The binder covered a mixed surface on a ParB/Sulfiredoxin domain-containing protein from Hyphomicrobiales: a hydrophobic patch on the helices near the N-terminus, bordered by acidic side chains and an aspartate-rich loop. The structures and effects described here all came from computation, and none was measured in the laboratory.

Target sequence: MANVDEINRLTALGLNVITAMDVAEGKLDEAFEVARAQEKRKVDIWCKGRKNIPVALTAIWDCDPANFYLAFDGDDPSDHASTDFILIDADVTDVGGRLTYAASRDKGPWHQRYKSKSCGIAYRWLHGRGVTPPLLGEYQGQVHIVGGMHRFHLAKHYGTTRMPFLVRRAELAAVMALIPSATDTANS

Starting binder, a minibinder of 94 residues: MSMAEKKEIAREKFKPRYKEFKKIIEELNEEGIISDYLKIRLETIVDFLDAGAFPNLDKVVEGLEIYLDHDNEDVRELATQLVDAVKNIIEILK

The predicted pose of the binder on its target:
Amino acid sequence: MANVDEINRLTALGLNVITAMDVAEGKLDEAFEVARAQEKRKVDIWCKGRKNIPVALTAIWDCDPANFYLAFDGDDPSDHASTDFILIDADVTDVGGRLTYAASRDKGPWHQRYKSKSCGIAYRWLHGRGVTPPLLGEYQGQVHIVGGMHRFHLAKHYGTTRMPFLVRRAELAAVMALIPSATDTANS
Amino acid sequence: MSMAEKKEIAREKFKPRYKEFKKIIEELNEEGIISDYLKIRLETIVDFLDAGAFPNLDKVVEGLEIYLDHDNEDVRELATQLVDAVKNIIEILK
């Protein structure tokens, strides 16, 4: 059983319980995660007060390899070593036209179902902060968004035409074959 | 009512759900729907709730919130039921 006293100390610093367990096991850095939790508080306060949808929004992407574990929210952060991810650029229309059903949306990003997540991303972009590029995979000849679905659809909604994506090295060839406009940024 | 009495009431109300949650988590993992990592995290949460070990229950809710949007409907339902169970404990302890 995890060390409950350490978990309780970390949650008192503002971490959610799962992040606290990851920090307690040495999977994540305590100081960095405390700072992220503090930013999340600011985002949450700002989003509760927000009444208007932004008229314009410019996507900003965080391509720092140290942050790539954030593309895969809700799973083991130690499975997301930065060397396993390849950064590519691709046209939004190429990706959007080839999505799996599960990655597709028939409602806009400000629909009540999505607006909470969209607001958090909009906060970051309006304050000059980047978000991790979406993580793509191949599934039965289609493109799946493994993580970052809200980021992709929000960027598309505001007119982004080309953007970075993450792809696992093992899937790179399959994903590149599906997306004609894709370029490996290490080779561009 | 004393805090000790409130905690005992909360644990008694959670006790029937403990076995049910453990069973659901095991089944989802056996079917490959959730990873071993997520199984262990959810089991740890459920075990700590049964033992009364988390003073910061709002941080338990925050940790589960990401799974309310999970791609799999059974994961979404499990997360919803866990969040509801934690919120019930929070109300009892007030």

The binder's helices 2 and 3 lay over the target's V17, I18 and M21, and the loop between them ran past the target's N8 and T11. Each trial was compared with the baseline, the best design up to that point.

The first trial, A53S+F54N, was predicted to be neutral, and the baseline stayed. Binder position 53, in that loop, hydrogen-bonded to the target's N8 through its backbone, which serine did as readily as alanine. The binder's F54 had rested on the target's V17, whereas asparagine only grazed N8, T11 and V17. The ring therefore seemed dispensable, at least alongside S53.

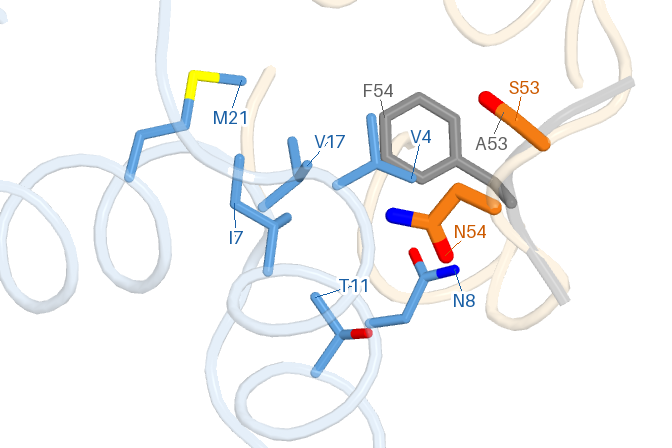
A53S+F54N near the target's N8, T11 and V17, with old side chains in gray, new ones in orange and target residues in blue. These views use one predicted model apiece and draw its polar contacts as dashes; the text counts only contacts that most of the models share.

With V60A+D69I, predicted binding was weaker. Shortening V60 in binder helix 3 nearly removed its contact with the target's V17, and the binder's I45 lost that residue too. In the loop after helix 3, isoleucine could not keep the salt bridge from D69 to the target's K117. Either the thinner hydrophobic cover or the missing charge pair could have been responsible.

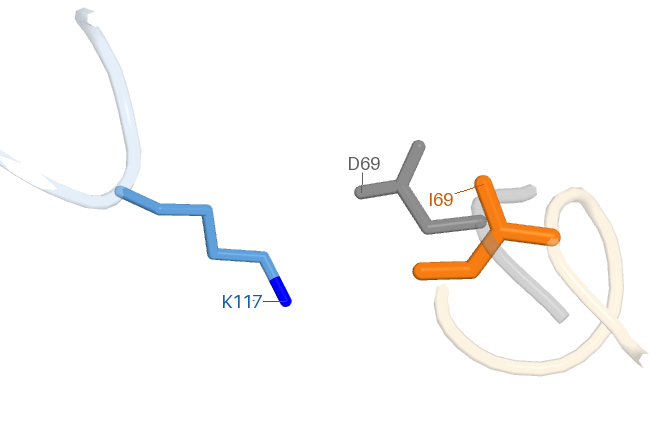
D69I beside the target's K117.

E62Q+G63I, both in helix 3, came out far behind in the prediction. The binder's E62 had lain against the target's N16, which glutamine hardly reached. Isoleucine at 63 met the target's N16 and I18, but the binder's I45 lost I18 and its K59 lost L15 and N16. Glycine lets a helix approach its partner closely, so a branched side chain there may have displaced neighboring contacts.

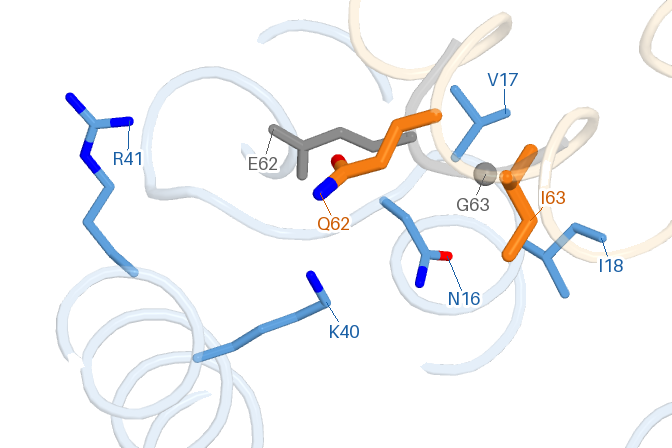
E62Q+G63I with the target's N16, V17, I18 and K40.

R41W+D47W was predicted to be strongly deleterious, and the variant could not be placed reliably on the target. In binder helix 2, R41 had laid its aliphatic stem along the target's I18 and M21 and formed salt bridges with D22 and E25, while D47 had touched the target's M1. Tryptophan cannot supply arginine's charge, although the effects of the two bulky rings could not be separated.

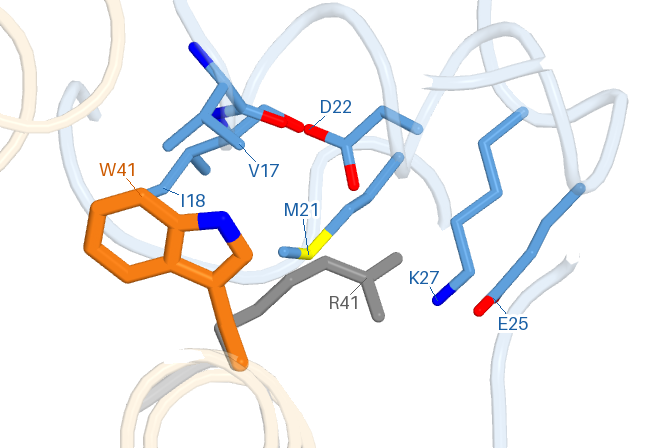
R41W, laid onto the earlier design's pose, with the target's I18, M21, D22 and E25.

For Y37K+E62R, predicted binding was much weaker, and the position of the binder was left uncertain. Y37, in helix 2, had hydrogen-bonded to the target's D22 and nestled against D75, D76 and P77. Lysine removed that ring, while arginine reversed the binder's charge beside the target's N16. Without a dependable model of the complex, no new contacts could be interpreted.

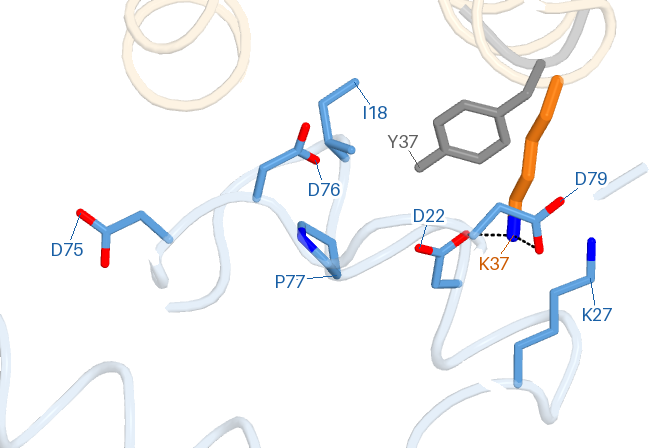
Y37K near the target's D22, D75, D76 and P77.

The next trial, R41L+I66N, came out behind in the prediction. Leucine kept contact with the target's M21 but gave up I18 and the salt bridges to D22 and E25. In helix 3, asparagine traded I66's contacts with the target's D73 and G74 for a hydrogen bond to K117. That bond evidently did not offset the combined losses.

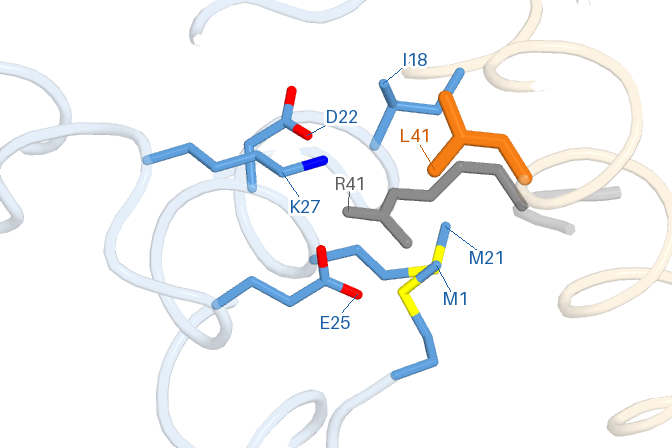
R41L with the target's I18, M21, D22 and E25.

P55V was predicted to be harmless but offered no gain, so it was not kept. Like proline, valine at this loop position leaned on the target's N8, and it added a backbone hydrogen bond to that residue. Elsewhere, the salt bridge between the binder's D69 and the target's K117 disappeared. Proline did not appear to be essential here.

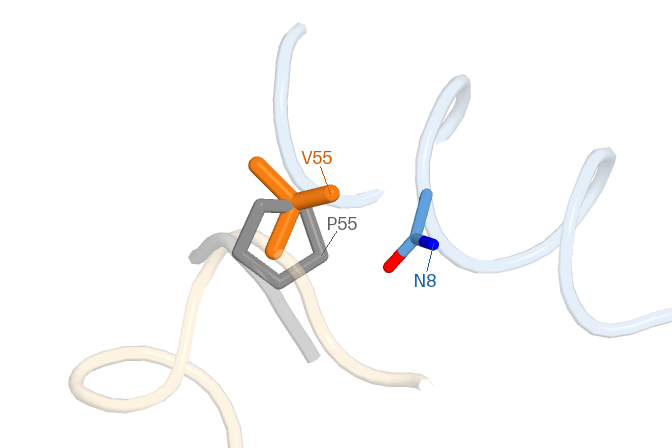
P55V beside the target's N8.

With D71K, predicted binding was stronger, and this variant became the baseline. The aspartate, in the loop after helix 3, had only skimmed the target's H144 and M149. Lysine lay against Y139 and H144 on the target's strands, as its long methylene chain can do with aromatic rings. The binder's D69 left K117 for the target's M149, its N72 hydrogen-bonded to Y139, and its R76 reached A102. The substitution seemed to recruit a neighboring patch of the target into the interface.

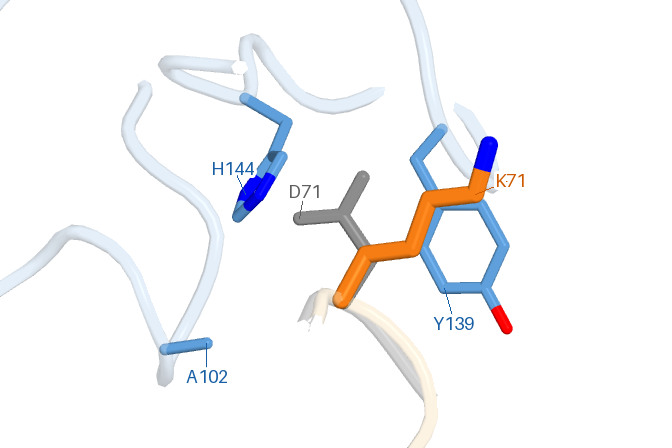
D71K with the target's A102, Y139 and H144, the old binder laid onto the new pose.

R41D was predicted to be very harmful, leaving no trustworthy arrangement of the complex. Aspartate was too short to replace arginine's reach across the target's I18 and M21, and it put a negative charge where D22 and E25 had paired with a positive one. This single substitution isolated the importance of R41, and the lost salt bridges offered a likely explanation that also fitted the tryptophan and leucine variants.

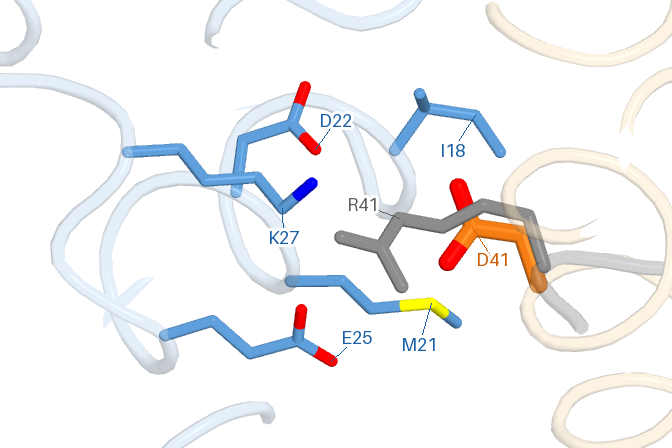
R41D, laid onto the earlier design's pose, with the target's I18, M21, D22 and E25.

T44I+F48S, both in helix 2, came out level in the prediction and was not adopted. Isoleucine kept threonine's contact with the target's M21 and added M1. Serine gave up the phenylalanine's contacts with the target's M1, V4 and I7, merely brushing V4. Either this edge of the interface mattered little, or the gain at one position balanced the loss at the other.

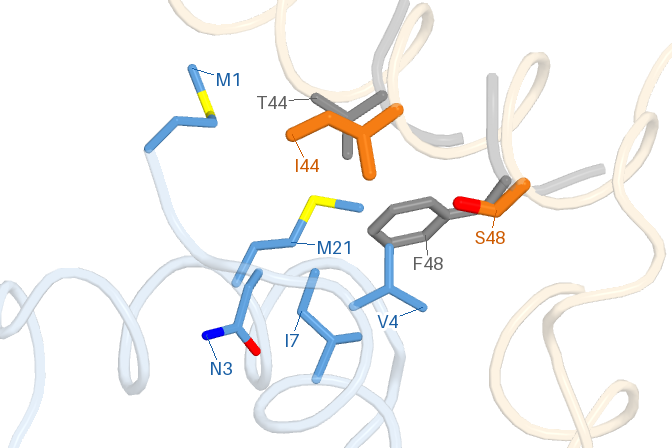
T44I+F48S with the target's M1, V4, I7 and M21.

Y37K, now tried alone on the baseline carrying K71, was predicted to be deleterious. Lysine touched and hydrogen-bonded to the target's S78, abandoning tyrosine's hydrogen bond to D22 and its seat against D75, D76 and P77. A positive charge might seem ideal among so many aspartates, but this site apparently preferred a flat ring with a well-placed hydroxyl.

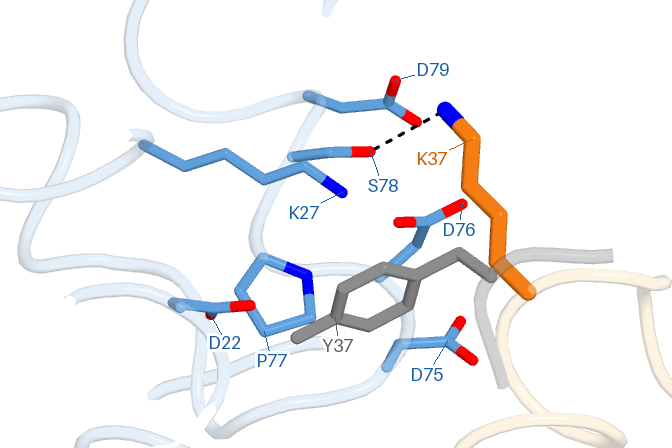
Y37K with the target's D22, D75, D76, P77 and S78.

I66L+L93K came out ahead in the prediction, and both substitutions were carried into the new baseline. The binder's I66 had rested on the target's D73, and leucine kept that contact while also reaching I18. Position 93, in helix 4, had no lasting contact with the target as either residue. A salt bridge between the binder's E62 and the target's K40 was lost. Better coverage of I18 was a plausible source of the gain, but neither substitution was tested alone.

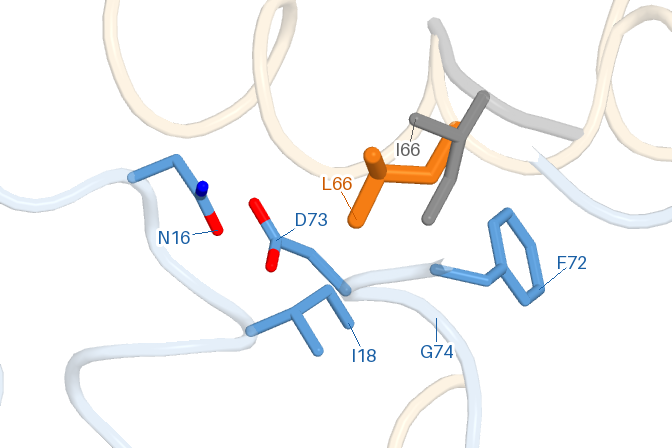
I66L with the target's I18, F72, D73 and G74.

Predicted binding was far weaker for G63L+Y67L. Leucine at 63 pressed against the target's I18, which glycine had scarcely touched. Y67, also in helix 3, had covered the target's I18 and G74 and hydrogen-bonded to the G74 backbone, whereas its replacement made no persistent contact. The binder's N56 also lost the target's T11. Crowding at 63 and the loss of the tyrosine could both have contributed.

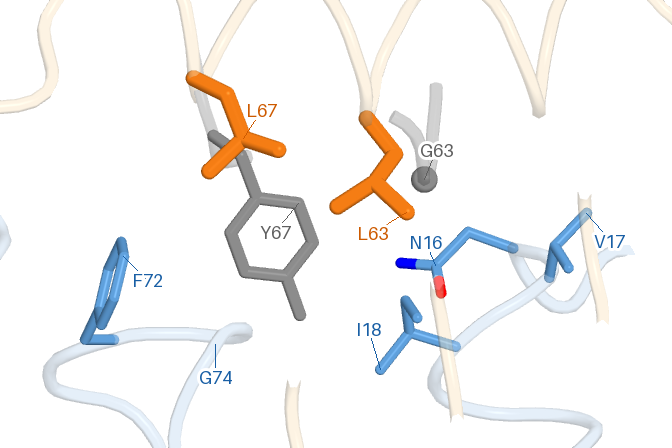
G63L+Y67L with the target's N16, V17, I18 and G74.

Y37M+A53V was predicted to be highly deleterious. Methionine retained only the target's D76 from tyrosine's contacts and lost the hydrogen bond to D22. Valine at 53 preserved the backbone bond to the target's N8 and added contact with V4. The contacts pointed toward the missing tyrosine, in keeping with Y37K, though a cost from valine could not be excluded.

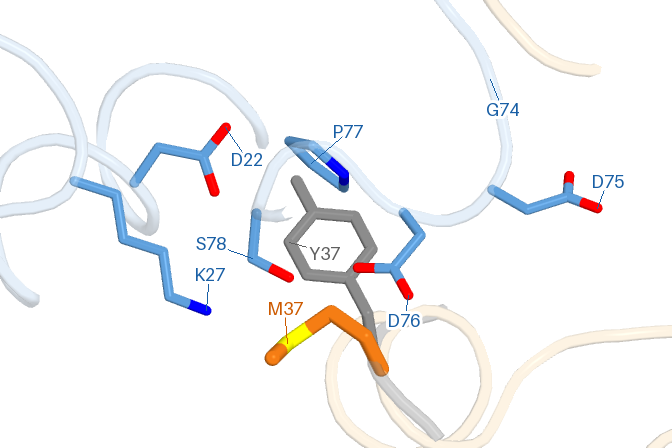
Y37M with the target's D22, D75, D76 and P77.

E62I+G63S fell behind in the prediction. Isoleucine still lay against the target's N16, and serine touched I18 and hydrogen-bonded to the backbone of V17 and I18. Meanwhile, the binder's I45 shifted from the target's M21 to I18, and its N56 lost the hydrogen bond to T11. Even a small side chain at 63 may have disturbed the fit, but G63 was never replaced on its own.

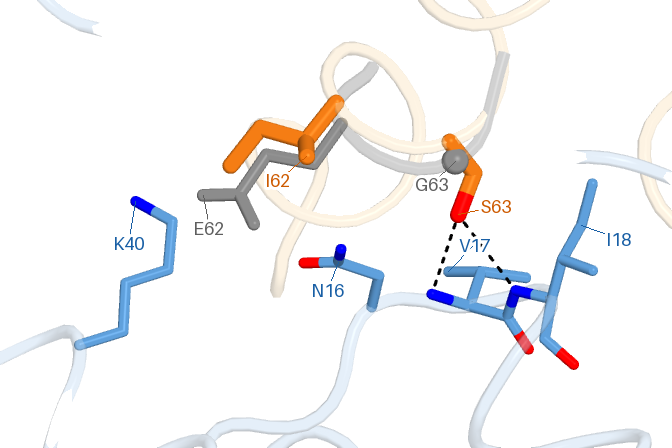
E62I+G63S with the target's N16, V17, I18 and K40.

F48L+K71D was predicted to be severely harmful. Leucine touched the target's V4 just as phenylalanine had. Restoring aspartate at 71 removed the contact with the target's Y139 and nearly all contact with H144. The binder's N72 lost its bond to Y139, and its D69 returned from H144 and M149 to K117. This mirrored the D71K trial, although F48L may have added to the loss.

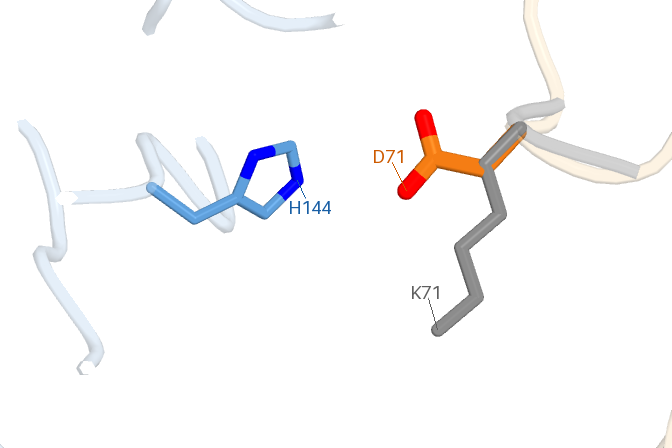
K71D beside the target's H144, the old binder laid onto the new pose.

P55L+Y67L gave much weaker predicted binding. Leucine at 55 behaved like the earlier valine, touching the target's N8 and bonding to it through the backbone. Leucine at 67 again failed to hold the target's I18 and G74, and the binder's L66 lost I18 as well. Since P55V had been tolerated, Y67L was the likelier cause, although it was never isolated.

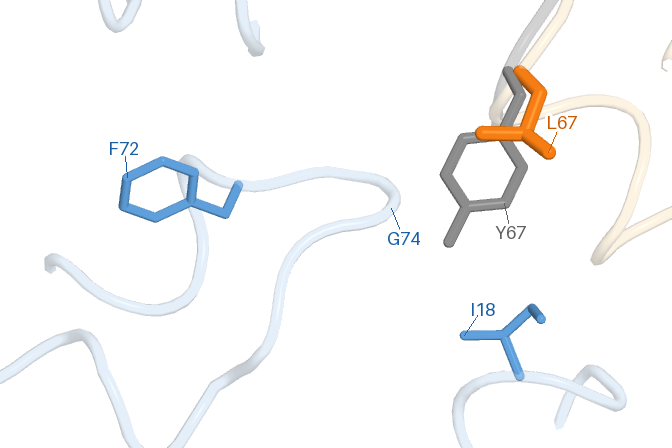
Y67L with the target's I18, F72 and G74.

The best design overall carried I66L+D71K+L93K. It came out far ahead of the starting binder in the prediction, with a confidently modelled interface.

Final binder: MSMAEKKEIAREKFKPRYKEFKKIIEELNEEGIISDYLKIRLETIVDFLDAGAFPNLDKVVEGLELYLDHKNEDVRELATQLVDAVKNIIEIKK

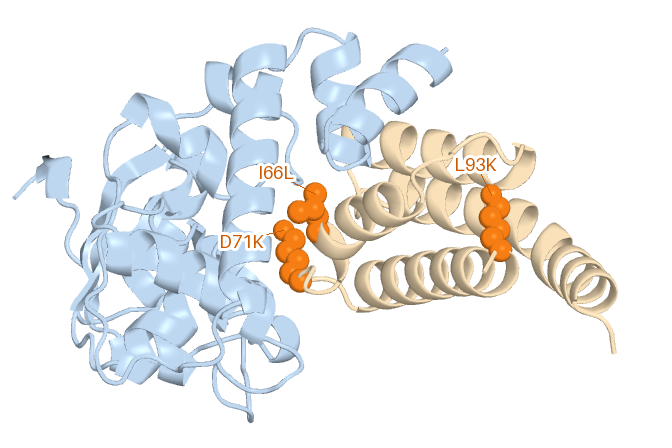
The final complex, with the target in pale blue, the binder in pale orange and the side chains that differ from the start as orange spheres.

The predictions favored a binder that covered the target's V17, I18 and M21 with hydrophobic side chains, supplied here by I45, V60 and L66, and anchored itself at the edges of that patch. Binder position 41 called for a long, positive side chain to pair with the target's D22 and E25. Tyrosine suited position 37, against the target's D22 and aspartate-rich loop, and probably position 67, against I18 and G74. Lysine at 71 extended the interface to the target's Y139 and H144. Binder positions 53 to 55, and perhaps 44 and 48, tolerated some variation. The predictions argued against aspartate at 41 or 71, against replacing either tyrosine with a non-aromatic residue and, more tentatively, against anything larger than glycine at 63.